Substitutions in a minibinder against Methanogenium acylphosphatase

The target was acylphosphatase from Methanogenium.

Target sequence: MERDATGVLQRTVGIIVTGRVQHVGFRACVKKTAQNLAVTGVVMNLPDGTVSIRATAEPVILEKFVSLLYSCPRALVRDVRIADETDCVFDGFSIVFAE

Starting binder: DLSDISAEELAELMYGEEGIMLFSDGSYAVFIVVKGGLRVRTSDGDEYTFKFKNRKVELIEAKGKNSKESYRKALKAAEKFVKENMKDLLAYLN

Co-folded model of the target and the binder:
Amino acid sequence: MERDATGVLQRTVGIIVTGRVQHVGFRACVKKTAQNLAVTGVVMNLPDGTVSIRATAEPVILEKFVSLLYSCPRALVRDVRIADETDCVFDGFSIVFAE
Amino acid sequence: DLSDISAEELAELMYGEEGIMLFSDGSYAVFIVVKGGLRVRTSDGDEYTFKFKNRKVELIEAKGKNSKESYRKALKAAEKFVKENMKDLLAYLN
Repeated sequence: MERDATGVLQRTVGIIVTGRVQHVGFRACVKKTAQNLAVTGVVMNLPDGTVSIRATAEPVILEKFVSLLYSCPRALVRDVRIADETDCVFDGFSIVFAE
Repeated sequence: DLSDISAEELAELMYGEEGIMLFSDGSYAVFIVVKGGLRVRTSDGDEYTFKFKNRKVELIEAKGKNSKESYRKALKAAEKFVKENMKDLLAYLN
């Protein structure tokens, strides 16, 4: 059985980033990193001081994306928690705000 | 004085930032930082241009139907952007 044209597997993960990650330009760094890797998804600040990311890409690309989050200037990433999520289609990568 | 950060300084530091505001009724507003301000498009198709002024926003242009609800959403998005990104800017400068 031949892998079809969609044989490239996409995964969606939820990522919670803990550390000095709000008010230091981290969300902009996340978006830039995602755009450079063609990762789609969203990033937002949570009220508890963490940053929430939903990201869709190939598993190998997601691993690289996460590793690069530690390199964002002015931020100090202490912990990254990752969980698989229901697959989701995103149009690019966006910084999201909510009421 | 950090409280005296001008709209031009804010725009330079935030230049090219984009974002989406989500509302509880399923509507949204997308925005992009432009020179000295913020351009906001609501999911109804209306477009608003705000100027940053004294840590607030001032509407300078509206396009489309410009319903009261669409404007309220666009204004809320612009104010949320300033509120969240002014904190980022002040933290960066300290």

All structures, and all calls on whether binding rose, fell or held, were computed rather than measured.

Step 1. For E18H, F23I and N85R, predicted binding was lower than for the starting design. Binder E18, on strand 1, had formed a salt bridge with target K31, which a mostly neutral histidine would struggle to keep. The other two positions had only grazed the target. The variant could not be placed reliably, so its own contacts were unknown.

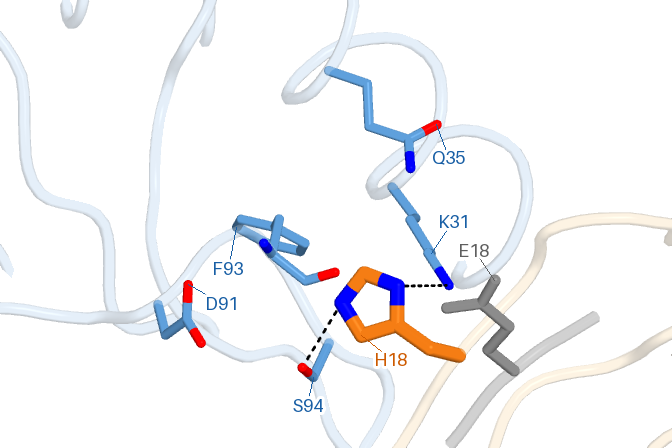
E18H near target K31, Q35 and D91, with the old side chain gray, the new one orange and target residues blue. These views use one predicted model apiece and draw its polar contacts as dashes; a bond that most other predictions lack is treated as absent in the text.

Step 2. L22F, K80Q and A91G made the binder less sticky in the prediction. On strand 1, L22 had rested against target V96 and paired its backbone with F97. On helix 2, K80 and A91 had met target F97 and H23. No dependable pose emerged, but extra bulk on the strand or a helix loosened by glycine could have contributed.

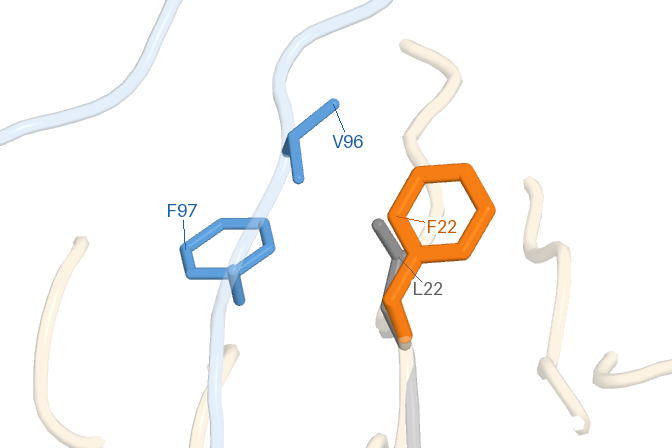
L22F beside target V96 and F97.

Step 3. When N85E and A91I went into helix 2, predicted affinity held about level, and neither was kept. Binder position 85 stayed peripheral, while the larger I91 lay against target V24 where alanine had met H23. Trading one packing partner for another apparently gained little.

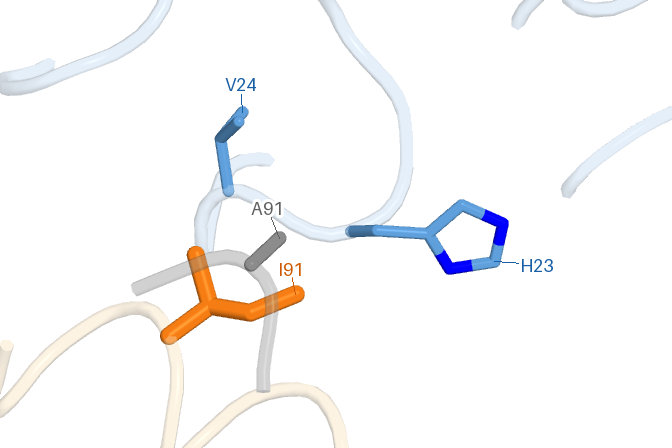
A91I with target H23 and V24.

Step 4. The computed effect of I20L with E84M was unfavorable. Binder I20 had hydrogen-bonded, backbone to backbone, with target I95 and F97, while E84 on helix 2 had formed a salt bridge with target R27 and touched F97. Methionine cannot supply that charge, a plausible cost, though there was no trustworthy pose to check.

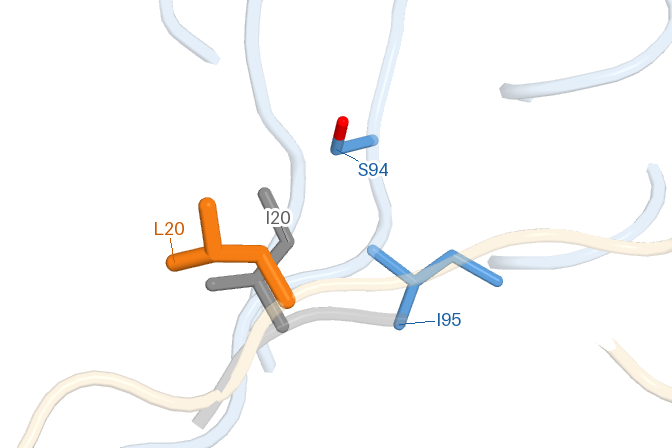
I20L next to target S94 and I95.

Step 5. The predicted outcome for L22Y and A91G, relative to the running best, was a loss. The new contacts were uncertain. As in step 2, an aromatic ring replaced the leucine facing target V96 while glycine removed the methyl facing target H23, so the two effects could not be separated.

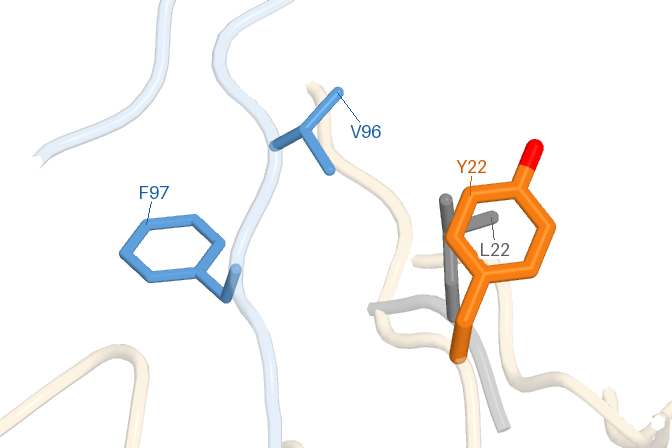
L22Y alongside target V96 and F97.

Step 6. The F31I, K76Y and K87Y variant was predicted to perform on par with the running best, and was not adopted. On strand 2, I31 still reached target F97. On helix 2, Y76 met target E99 without lysine's salt bridge, and Y87 largely let go of target H23. The binder shifted, with its F81 replacing E84 against target F97 and its Y92 reaching target A28. This new packing may have offset the losses.

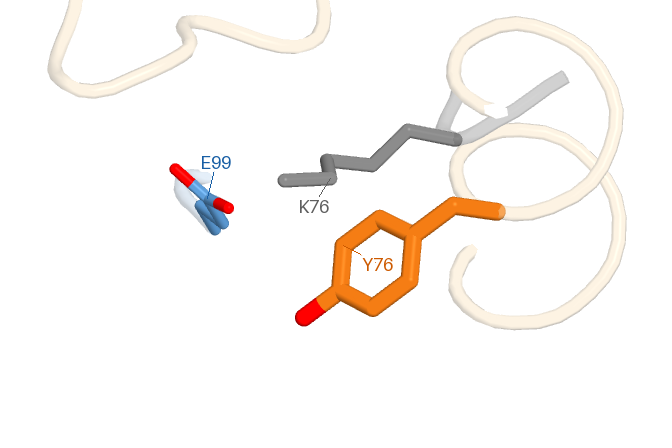
K76Y with target E99.

Step 7. For E17L, K76H and D88S, modelled binding was lower. Binder E17 had been marginal, but K76 had paired with target E99, and D88 on helix 2 had hydrogen-bonded to target H23 and formed a salt bridge with R27. Giving up two charge pairs may have hurt, although the variant's position was unresolved.

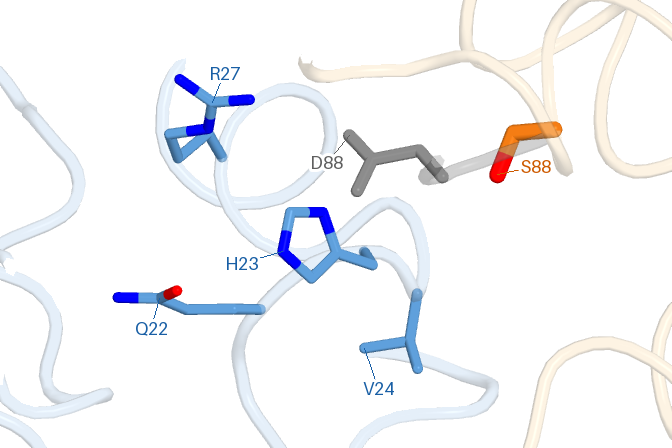
D88S among target Q22, H23, V24 and R27.

Step 8. E18N and E84R left the binder far less sticky by prediction. The two glutamates had paired with target K31 and R27, respectively. Asparagine removed one charge and arginine reversed the other, so repulsion from R27 was a reasonable suspect, with no reliable pose to confirm it.

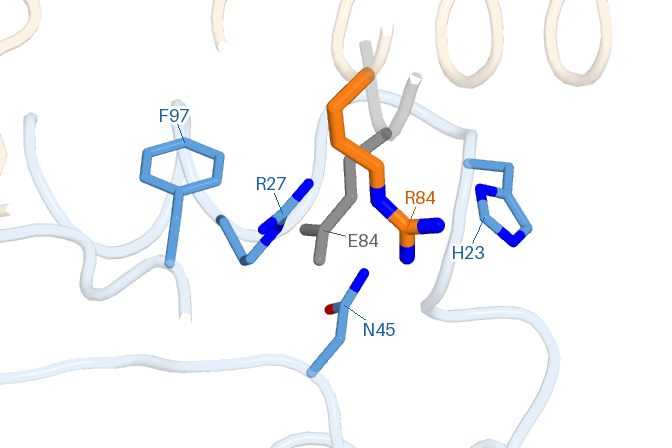
E84R near target H23, R27, N45 and F97.

Step 9. When F23S and F31A were introduced, predicted affinity fell sharply. Binder F31 had leaned on target F97, whereas F23 on strand 1 had only brushed target E99. The complex was not modelled with confidence. Removing two large rings might have weakened the binder's own fold as well as the interface.

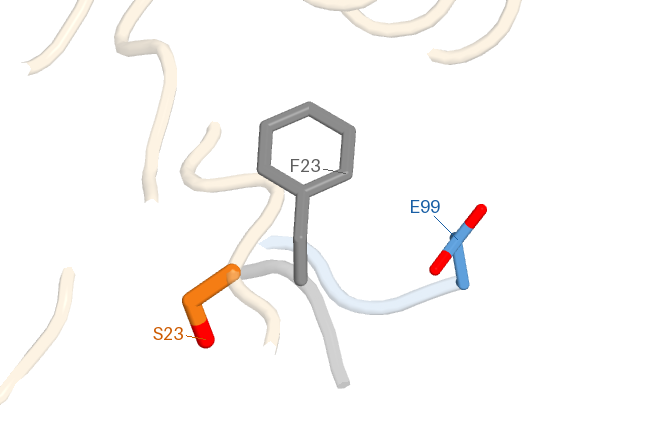
F23S near target E99, with the variant laid onto the earlier design's pose.

Step 10. I20F with M21H had an unfavorable predicted effect. Both sat in the stretch of strand 1 that paired with the target, where M21 had contacted target F97 and E99. Rigid rings may fit poorly there, but no clear placement was obtained.

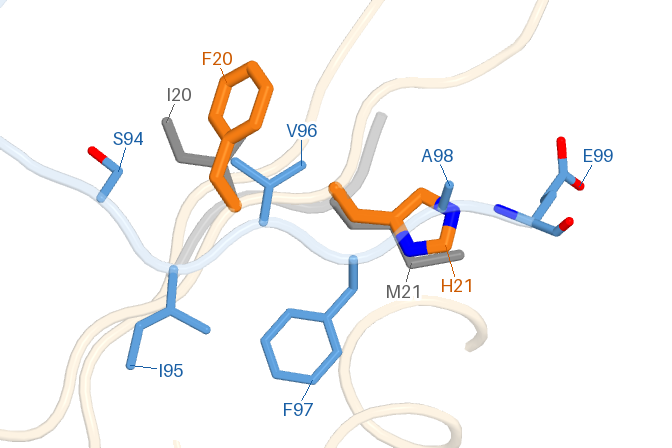
I20F and M21H along target S94 to E99, with the variant superimposed on the earlier pose.

Step 11. Compared with the running best, E84D, K87I and D88E amounted to a computed loss. Binder E84 and D88 had shared target R27, and K87 and D88 had touched target H23. Both acidic positions kept their charge, so reach may matter, though the isoleucine could equally have been responsible. The new geometry remained uncertain.

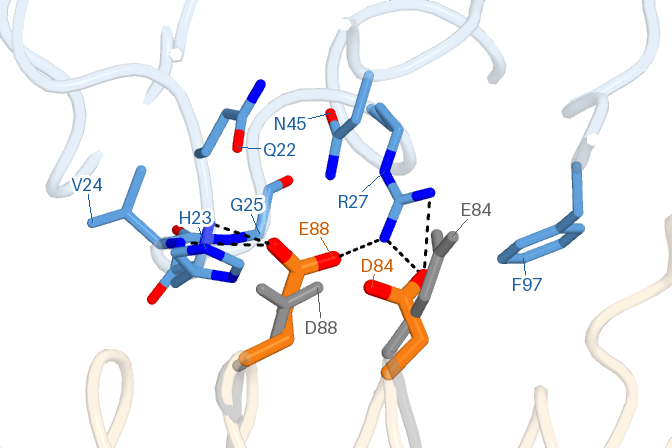
D88E and E84D around target H23, R27 and F97.

Step 12. The E17M, I20D and K80M variant was expected to perform worse than the running best. It had no convincing pose. Aspartate favors strands much less than isoleucine does and might have disturbed the pairing with target I95 and F97. However, binder K80's contact with F97 and the marginal position 17 were also in play.

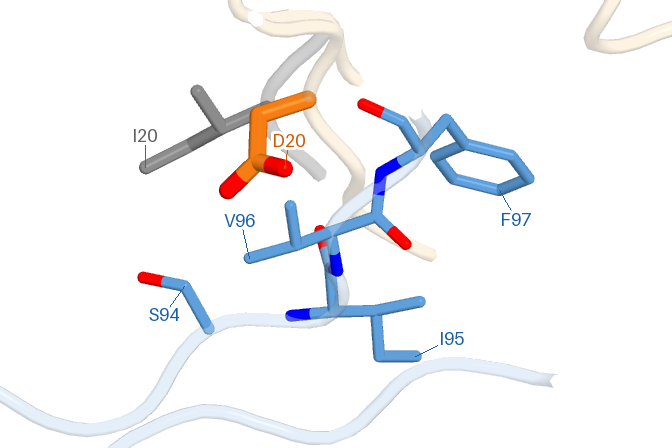
I20D by target S94 to F97, with the variant overlaid on the earlier pose.

Step 13. For G19K, L22E and F31V, predicted binding was much lower. Binder G19 had scarcely met target I95, but L22 and F31 had covered target V96 and F97. A charge and a smaller side chain would probably suit that nonpolar patch less well, although the new contacts could not be established.

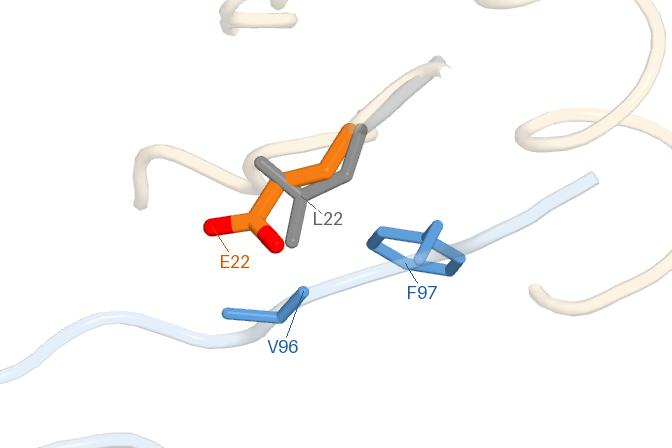
L22E by target V96 and F97, with the variant placed on the earlier pose.

Step 14. E18Y and S24H rendered the binder far stickier in the prediction, and this became the running best. Binder Y18 exchanged the salt bridge to target K31 for a backbone hydrogen bond and settled against target I95 and F97. In the loop after strand 1, H24 gained packing and a backbone hydrogen bond with target E99, which serine had hardly reached. The pose shifted too, bringing binder I5 to target P73, L10 to G25, and E17 into a backbone hydrogen bond with K31. The broader interface likely helped, but neither substitution was tested alone.

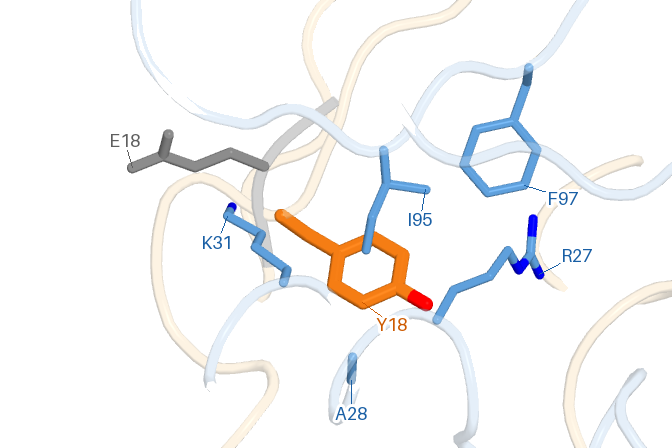
E18Y with target K31, I95 and F97.

Step 15. When I5W and Y18W were added to that design, predicted affinity dropped steeply. Binder W18 kept tyrosine's contacts, while loop residue W5 kept target P73 and a backbone hydrogen bond to R74 but stopped packing against R74. Binder L13 gained target K32, yet L10 and I20 lost their packing with target G25 and V96, and D88 lost a salt bridge to target R74. The bulky indoles may have disturbed the wider fit.

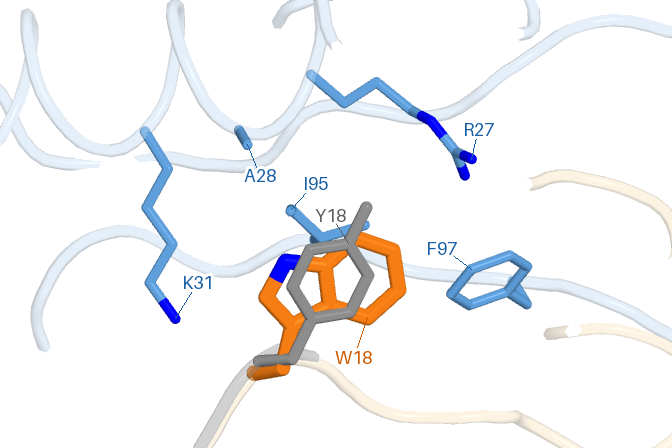
Y18W with target K31, I95 and F97.

Step 16. The computed effect of E17D, Y18K and H24N was favorable, and all three were carried forward. Binder D17 replaced a backbone hydrogen bond to target K31 with packing and a salt bridge, and hydrogen-bonded to Q35. Binder K18 left tyrosine's nonpolar patch for a salt bridge and hydrogen bond with target D91, packing against S94 and backbone pairing with I95. Binder N24 kept histidine's contacts with target E99 and added a hydrogen bond. As the pose moved, binder I5 and L10 lost their packing, while I20, D88 and A91 picked up target S94, R27 and V24, respectively. Better charge matching and longer strand pairing plausibly outweighed the losses.

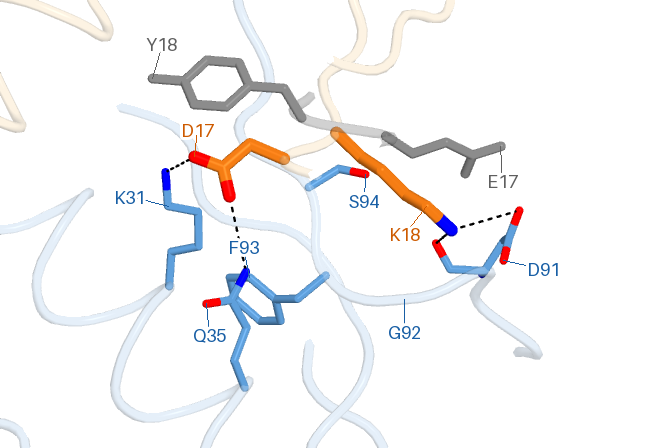
Y18K and E17D near target K31, Q35, D91 and S94, with the old binder laid onto the new pose.

Step 17. Relative to the running best, F31W and L89Y brought a large predicted loss. Binder W31 still met target F97, and position 89 on helix 2 went from grazing target A28 to having no consistent partner. Binder K87 gained target H23, but D17 lost its hydrogen bond to target Q35 and Y92 its packing with target G25. These modest changes did not readily explain so large a drop.

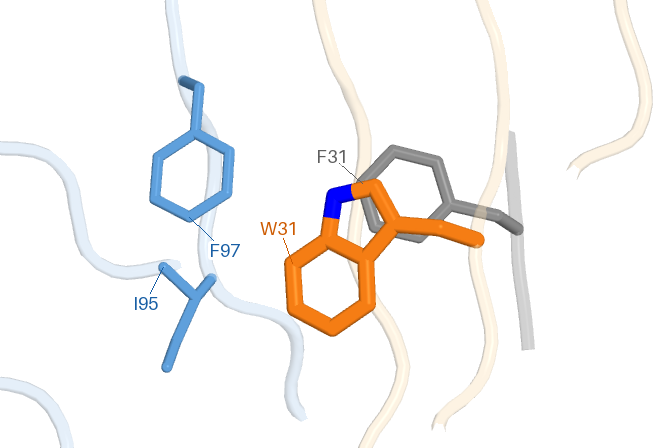
F31W beside target I95 and F97.

The best design overall came from step 16. It differed from the start by E17D, E18K and S24N, and was predicted to bind far better.

Final binder: DLSDISAEELAELMYGDKGIMLFNDGSYAVFIVVKGGLRVRTSDGDEYTFKFKNRKVELIEAKGKNSKESYRKALKAAEKFVKENMKDLLAYLN

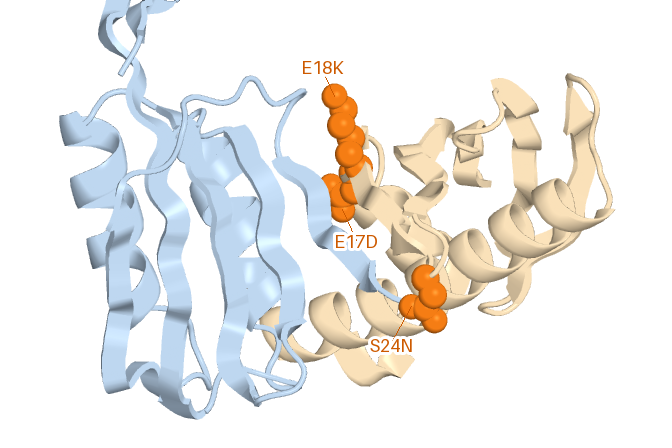
The final complex, with the target pale blue, the binder pale orange and side chains that differ from the start as orange spheres.

The predictions favored a binder strand paired with target I95 to E99. Binder I20, M21 and L22 supplied aliphatic or flexible nonpolar side chains in the middle, while F31, K80, F81 and E84 helped surround target F97. At the strand's ends, the best combination was polar: an acid at binder 17 for target K31 and Q35, lysine at 18 for target D91, and a hydrogen-bonding residue at 24 for target E99. Tyrosine at 18 also worked in a different pose. On helix 2, the favored design kept acids at 84 and 88 for target R27, K76 for target E99, A91 against target V24, and aromatic Y92 against target G25, A28, C29 and P73.

The predictions disfavored variants with rings or charges at binder 20 to 22, changes to the acids at 84 and 88, glycine at 91, or tryptophans at 5 and 18. At 31, isoleucine appeared tolerable, whereas alanine, valine and tryptophan each accompanied large losses. Every step combined substitutions, so these preferences for single positions remain inferences.